# Changing a helical minibinder against a DUF4912 domain-containing protein

A tyrosine in one loop of the target, a DUF4912 domain-containing protein from Ignavibacteria, offered a broad aromatic face to the first helix of a 64-residue minibinder. All structures and binding outcomes below were computed, and none was measured in a laboratory.

Target sequence: MPLKKPNEIPKIPKTRRKSISALKKAIPLKKKTEIEFEVRFFFKYDGALRKQFYVIFINTIKEFSYLNYEVAVEVARNKDVIDISLQGLNMKHSYLVEPRSAYKELLFEDLYGEYTINLIKQDGSINTAILNFNIFKKEMALVAEKIPPKKNNSRFCTFIIEKDYFTFQKSETKK

Starting binder: GAAEEFAEILEMSIEIMVSLGFHKEPDKMLDKLEKAFKELATSEEEKKAVERVIAKWREIFAQQ

A model of the two together, with the target as the first chain:
Amino acid sequence: MPLKKPNEIPKIPKTRRKSISALKKAIPLKKKTEIEFEVRFFFKYDGALRKQFYVIFINTIKEFSYLNYEVAVEVARNKDVIDISLQGLNMKHSYLVEPRSAYKELLFEDLYGEYTINLIKQDGSINTAILNFNIFKKEMALVAEKIPPKKNNSRFCTFIIEKDYFTFQKSETKK
Amino acid sequence: GAAEEFAEILEMSIEIMVSLGFHKEPDKMLDKLEKAFKELATSEEEKKAVERVIAKWREIFAQQ
Repeated sequence: MPLKKPNEIPKIPKTRRKSISALKKAIPLKKKTEIEFEVRFFFKYDGALRKQFYVIFINTIKEFSYLNYEVAVEVARNKDVIDISLQGLNMKHSYLVEPRSAYKELLFEDLYGEYTINLIKQDGSINTAILNFNIFKKEMALVAEKIPPKKNNSRFCTFIIEKDYFTFQKSETKK
Repeated sequence: GAAEEFAEILEMSIEIMVSLGFHKEPDKMLDKLEKAFKELATSEEEKKAVERVIAKWREIFAQQ
């Protein structure tokens, strides 16, 4: 990765910049109630580690230019409840990227059965998915989605099972 | 020029972070952005442009 960025690499045209008036309205006065994140679930086999993972992949809907960002999260697991608290963004200090969402990939090794997944924003908003994982049948199901009854709690993410991303160890491996 | 484009990219990043609700602790957010953009800056003009944008947004957040 180059230490210095060439000035000819992706620049944001000035015509895409919001006016100062529109910007102030967007920032000081309100929080939008729109879909801001996607949470994707899939199985992933890592051949280098020889491990089968359950993946919870979180990405922003909005894309960034110029810098690569990672979603900063804090994960707390208590039995069949997984709390994922969104903490902000970390710069990856990567320069040469196409526009990309910020994301975080969470890897778990053992999620067999029914789990409650809470995605928690900094303002305390929670969106919840209940998933059932069955690695032996190579299946997972979205059992329910909930927005717990809290003041100002609204839908801000989508929960998606990405069957096309599923990977598993091939059965004919010999030792 | 190049300094102005650098500043515009920083401002757009701030706008997106605000839209995602990541400005609850705005000074911490701005500190991280300033450090990252200064490390990427290739000229003193770019560094000064970063400082100007960050100072502007600190004032904006302080009025809230």

That tyrosine, Tyr66, met binder Phe6 and Ile9. The binder's first helix continued past target Phe64 and Tyr69, its following loop reached the target's strands, and its second helix lay against target Leu67 and Met91. Each design was made from the best so far, called the parent, and compared with it.

## 1. L20N and W57M

Binder Leu20 rested against target Glu36, Phe37 and Thr60, while Trp57, in the third helix, had no lasting target contact. Per the computation, the pair appeared to compromise binding, and the parent stayed. No reliable complex emerged. A polar amide may have suited Leu20's partly hydrophobic patch poorly, or losing tryptophan may have disturbed the binder's fold.

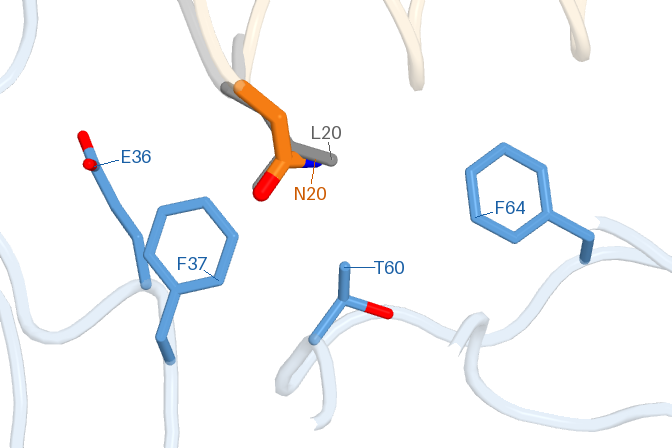
L20N overlaid on the parent's pose near target Glu36, Phe37 and Thr60, with the old side chain gray, the new one orange and the target blue. Throughout, dashed lines are the polar contacts of just the one model drawn; the discussion ignores those that don't recur across predictions.

## 2. E4G and E39F

Binder Glu4 had no regular partner, and Glu39, in the second helix, hydrogen-bonded to target His93. All told, the variant was predicted to bind about as well as the parent, which was retained. Phe39 only grazed target Lys4 and Tyr95, and binder Ser13 lost its hydrogen bond to target Tyr69 as the binder moved. The new ring apparently found little to cover.

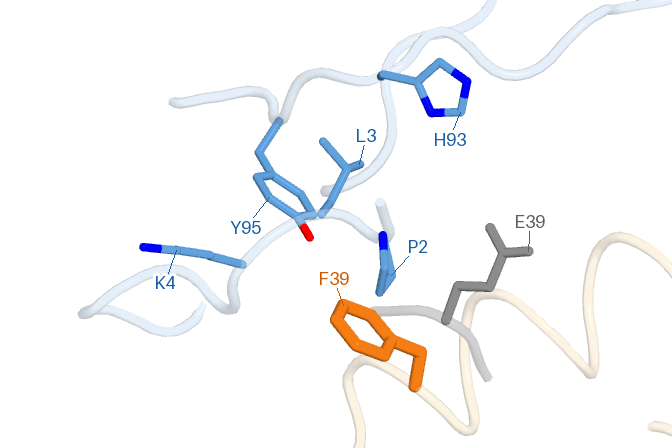
E39F with target Lys4, His93 and Tyr95.

## 3. S13Y

Binder Ser13, midway along the first helix, hydrogen-bonded to target Tyr69. It would seem that S13Y left predicted affinity lower, so it was dropped. The variant could not be placed dependably on the target. Tyrosine retained a hydroxyl, but on a bulky ring that probably did not fit there.

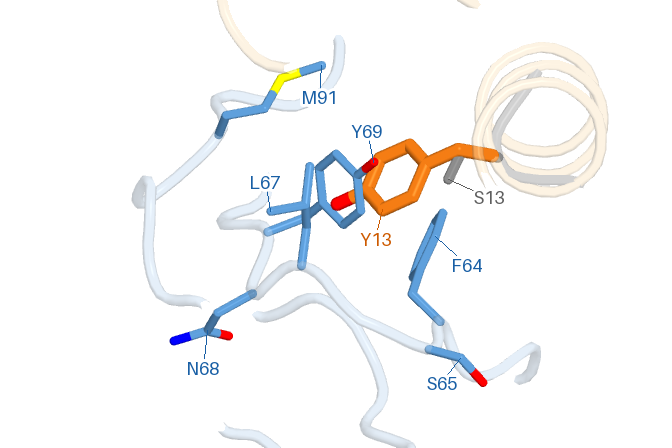
S13Y overlaid on the parent's pose near target Phe64, Ser65, Leu67 and Tyr69.

## 4. S13N

The same binder serine, bonded to target Tyr69, became asparagine. In the computational screen, S13N was predicted to strengthen binding, and this design became the parent. Asn13 lay against Tyr69 and hydrogen-bonded both to it and to the backbone of target Ser65, which binder Ile9 now also touched. A compact amide, able to donate and accept hydrogen bonds, plausibly reached further than serine without tyrosine's bulk.

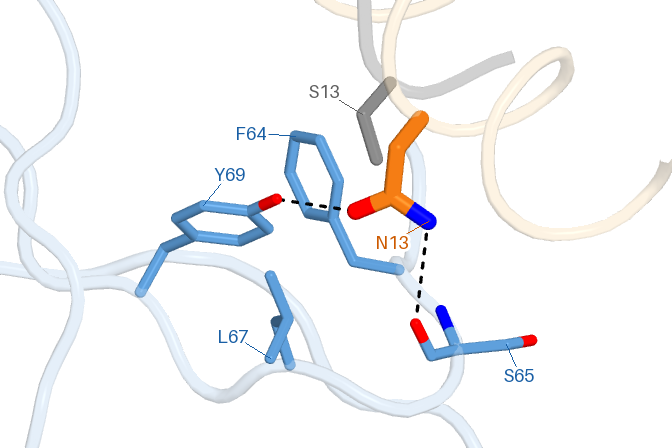
S13N with target Phe64, Ser65, Leu67 and Tyr69.

## 5. H23N and L40I

Binder His23, in the loop, had no persistent target contact, while Leu40, in the second helix, touched target Leu67 and Tyr95. Per the prediction, the pair appeared to boost binding, and both changes were carried forward. Asn23 remained unengaged, and in an adjusted pose Ile40 met target Tyr66 and Tyr95. Isoleucine's branching may have fitted these rings better, though neither change was tested alone.

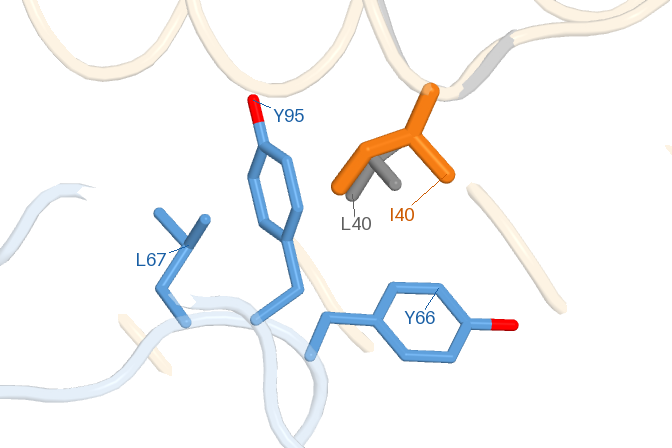
L40I with target Tyr66, Leu67 and Tyr95.

## 6. F37L and Q64E

Binder Phe37, in the second helix, leaned on target Tyr66 and Leu67, and the terminal Gln64 had no stable partner. All told, the variant was predicted to bind far more weakly and was discarded. Leu37 held only Leu67, Glu64 brushed target Ile12, and binder Asn13 lost its bond to the target's Ser65 backbone. Leucine may have been too small to span the patch, although the added charge could also have mattered.

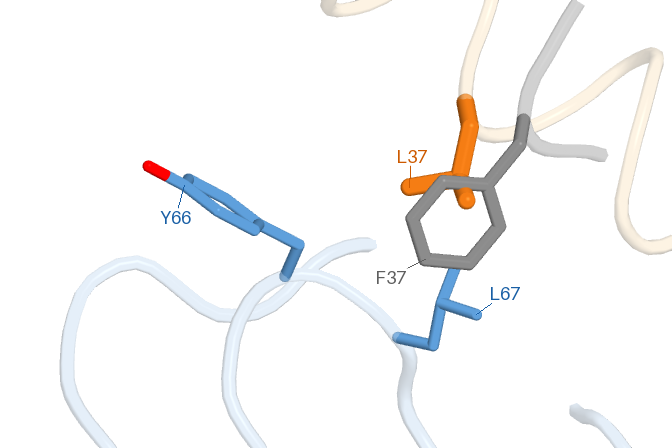
F37L with target Tyr66 and Leu67.

## 7. F22L and I40L

Binder Phe22, in the loop, covered target Phe37 and the strand from Leu86 to Leu89, while Ile40 met target Tyr66 and Tyr95. It would seem that the pair left modelled affinity lower, and the parent stood. Leu22 no longer reached Leu86 or Gln87, while Leu40 added target Leu67. Reduced coverage of the strand was a plausible cause, but the return to Leu40 may have shared the blame.

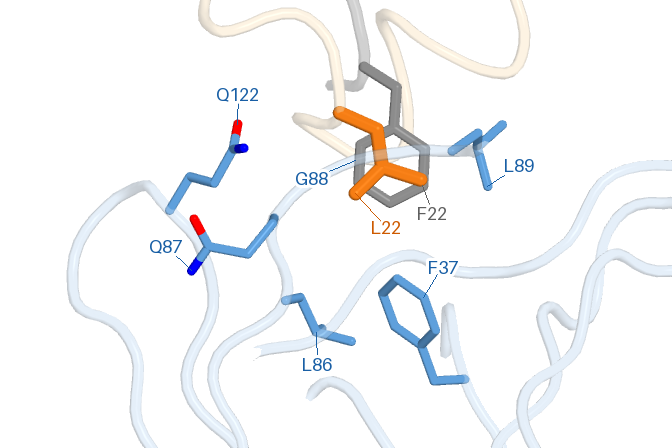
F22L with target Phe37 and Leu86 through Leu89.

## 8. M17I and R52K

Binder Met17, in the first helix, touched target Tyr69 and Leu89, whereas Arg52, in the third, made no sustained contact. In the screen, the pair was predicted to strengthen binding greatly and became the parent. Ile17 met target Phe64 and Tyr69, and Lys52 stayed unengaged. Binder Asn13 exchanged its Tyr69 hydrogen bond for contact with target Phe64 and Leu67, and binder Ala36 reached target Tyr95. The shorter, stiffer isoleucine may have seated the helix more snugly, though R52K could have contributed.

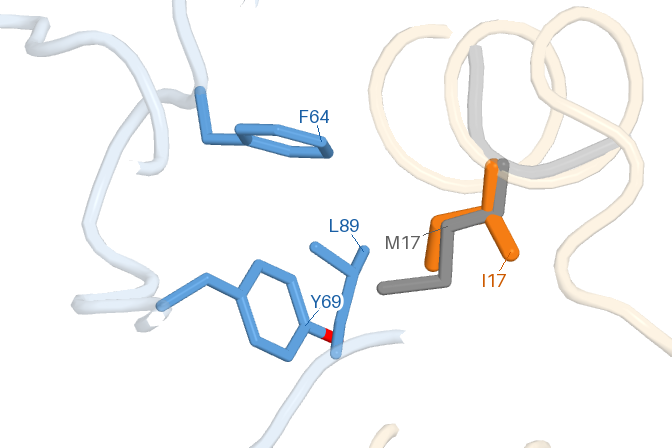
M17I with target Phe64, Tyr69 and Leu89.

## 9. I40Y

Binder Ile40 sat against target Tyr66 and Tyr95. Per the computation, I40Y appeared to compromise binding and was not kept. Tyr40 touched both rings and added a backbone-mediated hydrogen bond with target Arg16, but binder Ala36 lost Tyr95. The larger side chain may have nudged the second helix out of place.

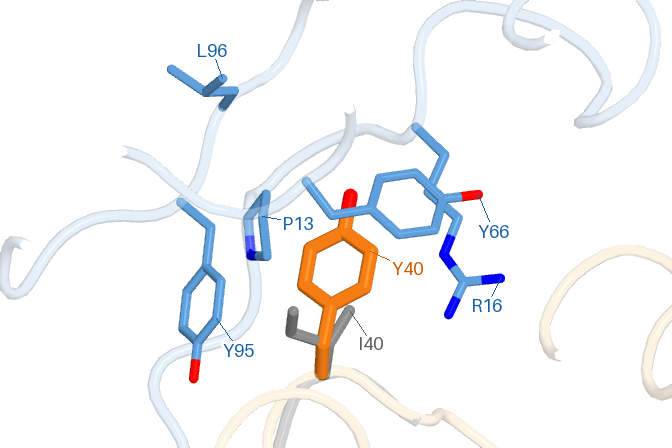
I40Y with target Arg16, Tyr66 and Tyr95.

## 10. F22H and E39I

Binder Phe22 covered target Phe37 and Leu86 through Leu89, and Glu39 now hydrogen-bonded to target Tyr95. All told, the variant was expected to bind far more weakly, leaving the parent in place. No trustworthy binding arrangement was found. Histidine's smaller, polar ring probably suited the hydrophobic patch badly, and isoleucine could not replace glutamate's hydrogen bond.

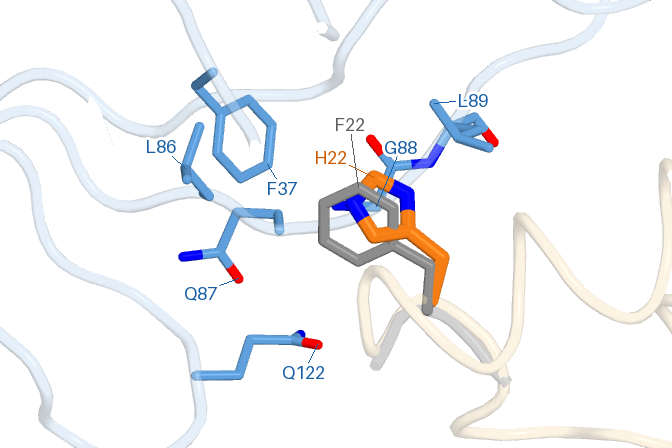
F22H overlaid on the parent's pose near target Phe37 and Leu86 through Leu89.

## 11. E11D

Binder Glu11, in the first helix, had no consistent target contact. It would seem that E11D left predicted affinity much lower, and it was rejected. Asp11 found no partner either, yet the binder moved: its Asn13 and Ile17 left target Phe64, and Asn13 gave up target Leu67 while regaining the Tyr69 bond. The contacts did not explain why this change moved the helix.

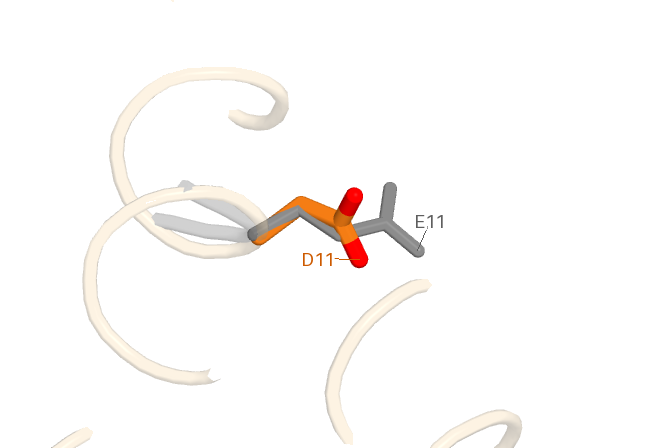
E11D, with no target residue close enough to draw.

## 12. E11K

The same unengaged binder glutamate became lysine, reversing its charge. In the screen, E11K was predicted to weaken binding, so Glu11 stayed. Lys11 formed no lasting contact, and binder Asn13 slipped off target Leu67. Charge alone seemed an insufficient explanation, since aspartate had preserved it and fared worse.

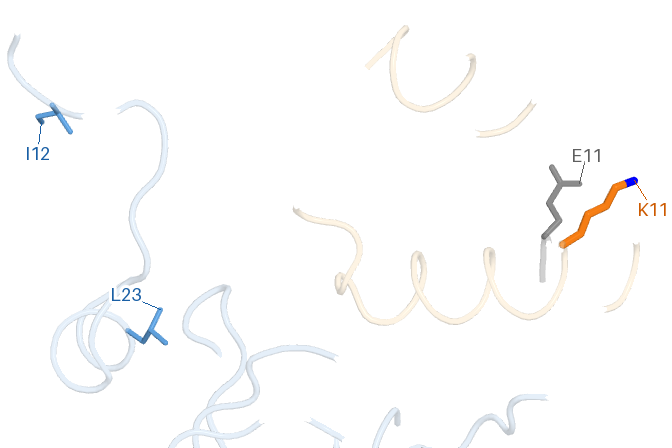
E11K with target Ile12 and Leu23.

## 13. E11L and I16S

Binder Glu11 lacked a target partner, while Ile16, in the same helix, lay against target Lys62 and Phe64. Per the prediction, the pair appeared to compromise binding severely and was set aside. Leu11 stayed unengaged, Ser16 retained only Phe64, and binder Asn13 and Ile17 lost that ring. Serine offered less nonpolar surface, but this design could not separate the two changes.

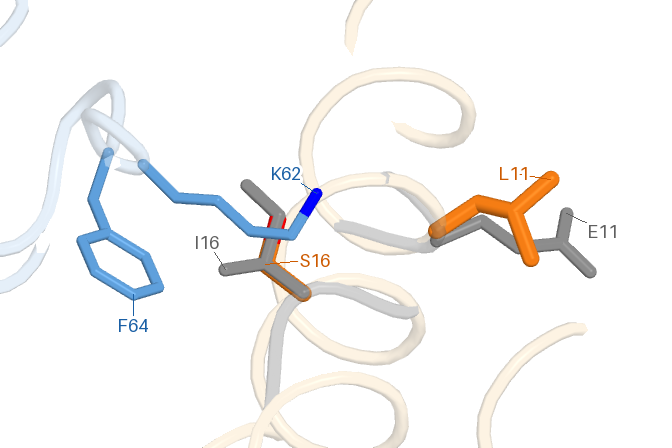
I16S and E11L with target Lys62 and Phe64.

## 14. F6E and F22H

Binder Phe6, early in the first helix, met target Tyr66, and Phe22 covered target Phe37 and Leu86 through Leu89. All told, the variant was predicted to bind far more weakly, and the parent remained. Its placement on the target was unresolved. Both changes put polar groups where hydrophobic rings had been, so either could have been responsible.

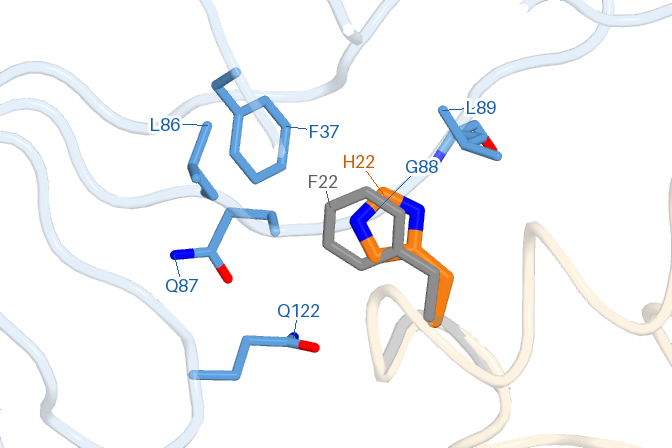
F22H overlaid on the parent's pose beside target Phe37, Leu86 and Leu89.

## 15. K56W

Binder Lys56, in the third helix, had no enduring target contact. It would seem that K56W left computed affinity lower, and it was not adopted. Trp56 gained no partner. Binder Leu33 picked up target Met91, but binder Asn13 and Ile17 lost target Phe64, an indirect shift that the contacts left unexplained.

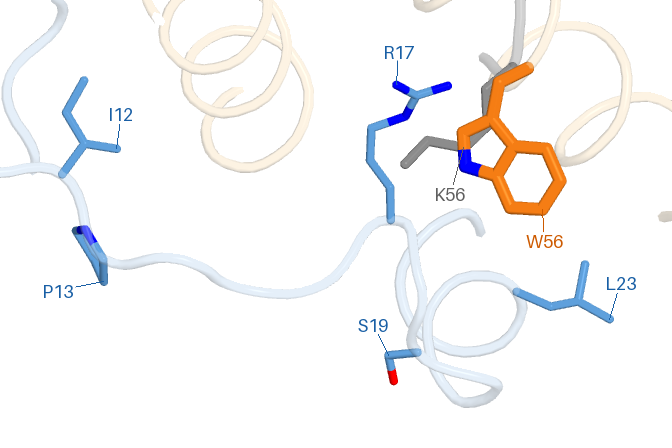
K56W with target Ile12, Pro13, Arg17 and Leu23.

## 16. I16H and F37M

Binder Ile16 touched target Lys62 and Phe64, and binder Phe37 touched target Tyr66 and Leu67. In the screen, the pair was predicted to weaken binding sharply and was dropped. Both replacements retained those partners, and His16 added a hydrogen bond to the target's Glu63 backbone, but binder Asn13 and Ile17 lost Phe64. A polar ring or a flexible methionine may have fitted the same neighbours less closely.

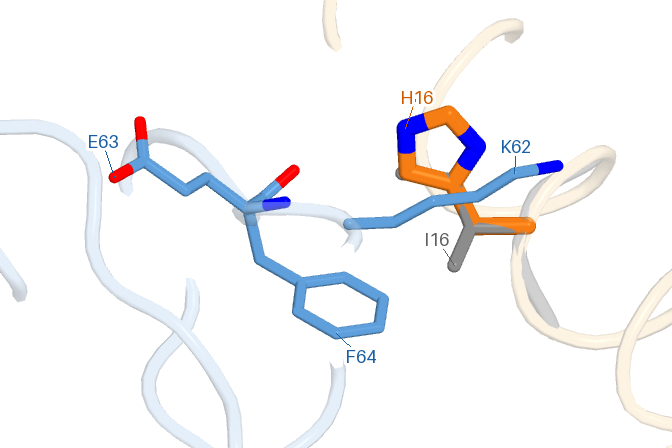
I16H with target Lys62, Glu63 and Phe64.

## 17. S19K

Binder Ser19, late in the first helix, only skimmed target Glu36 and Lys62. Per the computation, S19K appeared to compromise binding, so serine stayed. Lys19 formed a salt bridge with target Glu34, while binder Asn13 and Ile17 came off target Phe64. An exposed ion pair probably could not repay the disturbed packing.

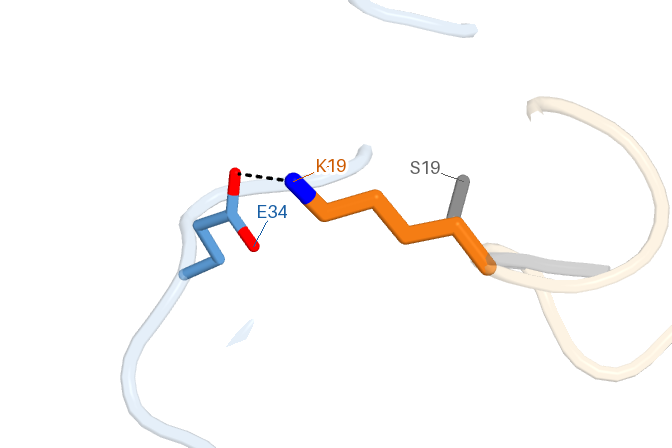
S19K with target Glu34.

## 18. E11L

Binder Glu11, without a steady partner, became leucine with no accompanying change. All told, the E11L variant was expected to bind far more weakly and was discarded. Leu11 stayed unengaged, and binder Asn13 and Ile17 again lost target Phe64. This change alone could therefore have accounted for design 13, leaving the cost of I16S uncertain. Why glutamate was preferred remained unclear.

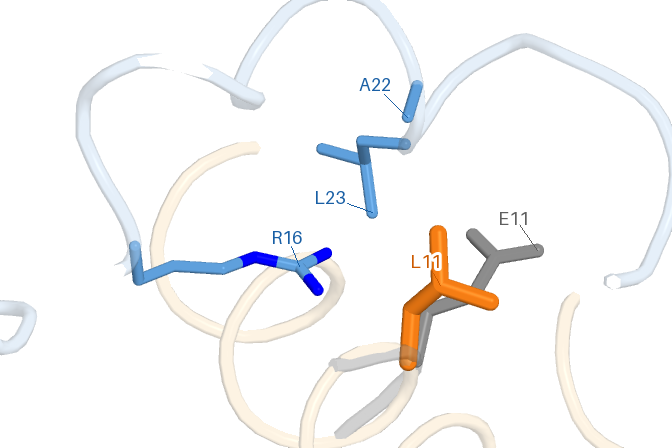
E11L with target Arg16, Ala22 and Leu23.

## 19. E4K and S19M

Binder Glu4 had no regular contact, and Ser19 lightly touched target Glu36 and Lys62. It would seem that the pair left predicted affinity much lower, and the parent held. Lys4 found no partner, Met19 leaned on Lys62, and binder Asn13 and Ile17 lost target Phe64. As with lysine, a long side chain at position 19 may have displaced the helix, though E4K could also have done so.

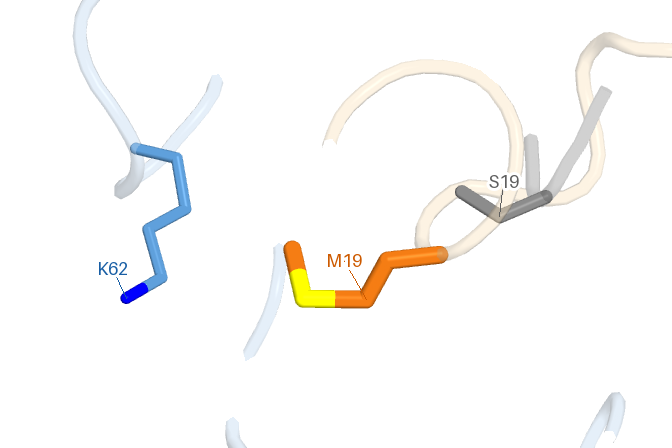
S19M with target Lys62.

## What the target favored

Design 8 was the best overall, carrying S13N, M17I, H23N, L40I and R52K. It had a confidently modelled interface and was predicted to bind far better than the starting binder.

Final binder: GAAEEFAEILEMNIEIIVSLGFNKEPDKMLDKLEKAFKEIATSEEEKKAVEKVIAKWREIFAQQ

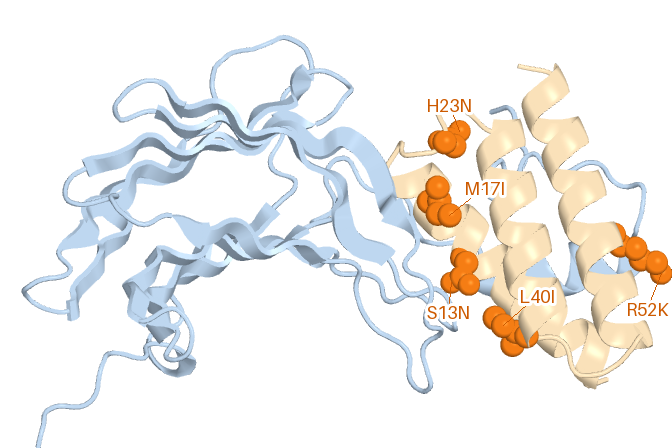
The final complex, with the target pale blue, the binder pale orange and side chains differing from the start as orange spheres.

The predictions favored a mostly hydrophobic face with a compact polar residue, binder Asn13, bonding to the target's Ser65 backbone. That was the only gain traced to a single change. Binder Ile16 and Ile17 supplied branched side chains at target Phe64, and many weaker designs lost the Ile17 contact there.

The favored binder also placed Phe6 and Ile9 against target Tyr66, Leu20 against target Phe37 and Thr60, and Phe22 over target Phe37 and Leu86 through Leu89. On the second helix, binder Phe37 covered target Tyr66 and Leu67, while Ile40 met Tyr66 and Tyr95 and Glu39 hydrogen-bonded to Tyr95. Most evidence for these preferences came from paired changes, so it remained tentative.

The predictions disfavored tyrosine at binder positions 13 and 40, long side chains at 19, and smaller or polar replacements for the hydrophobic anchors. They also favored keeping binder Glu11 and Lys56, although neither steadily touched the target, and did not reward a new hydrogen bond or salt bridge that came at the expense of packing around target Phe64.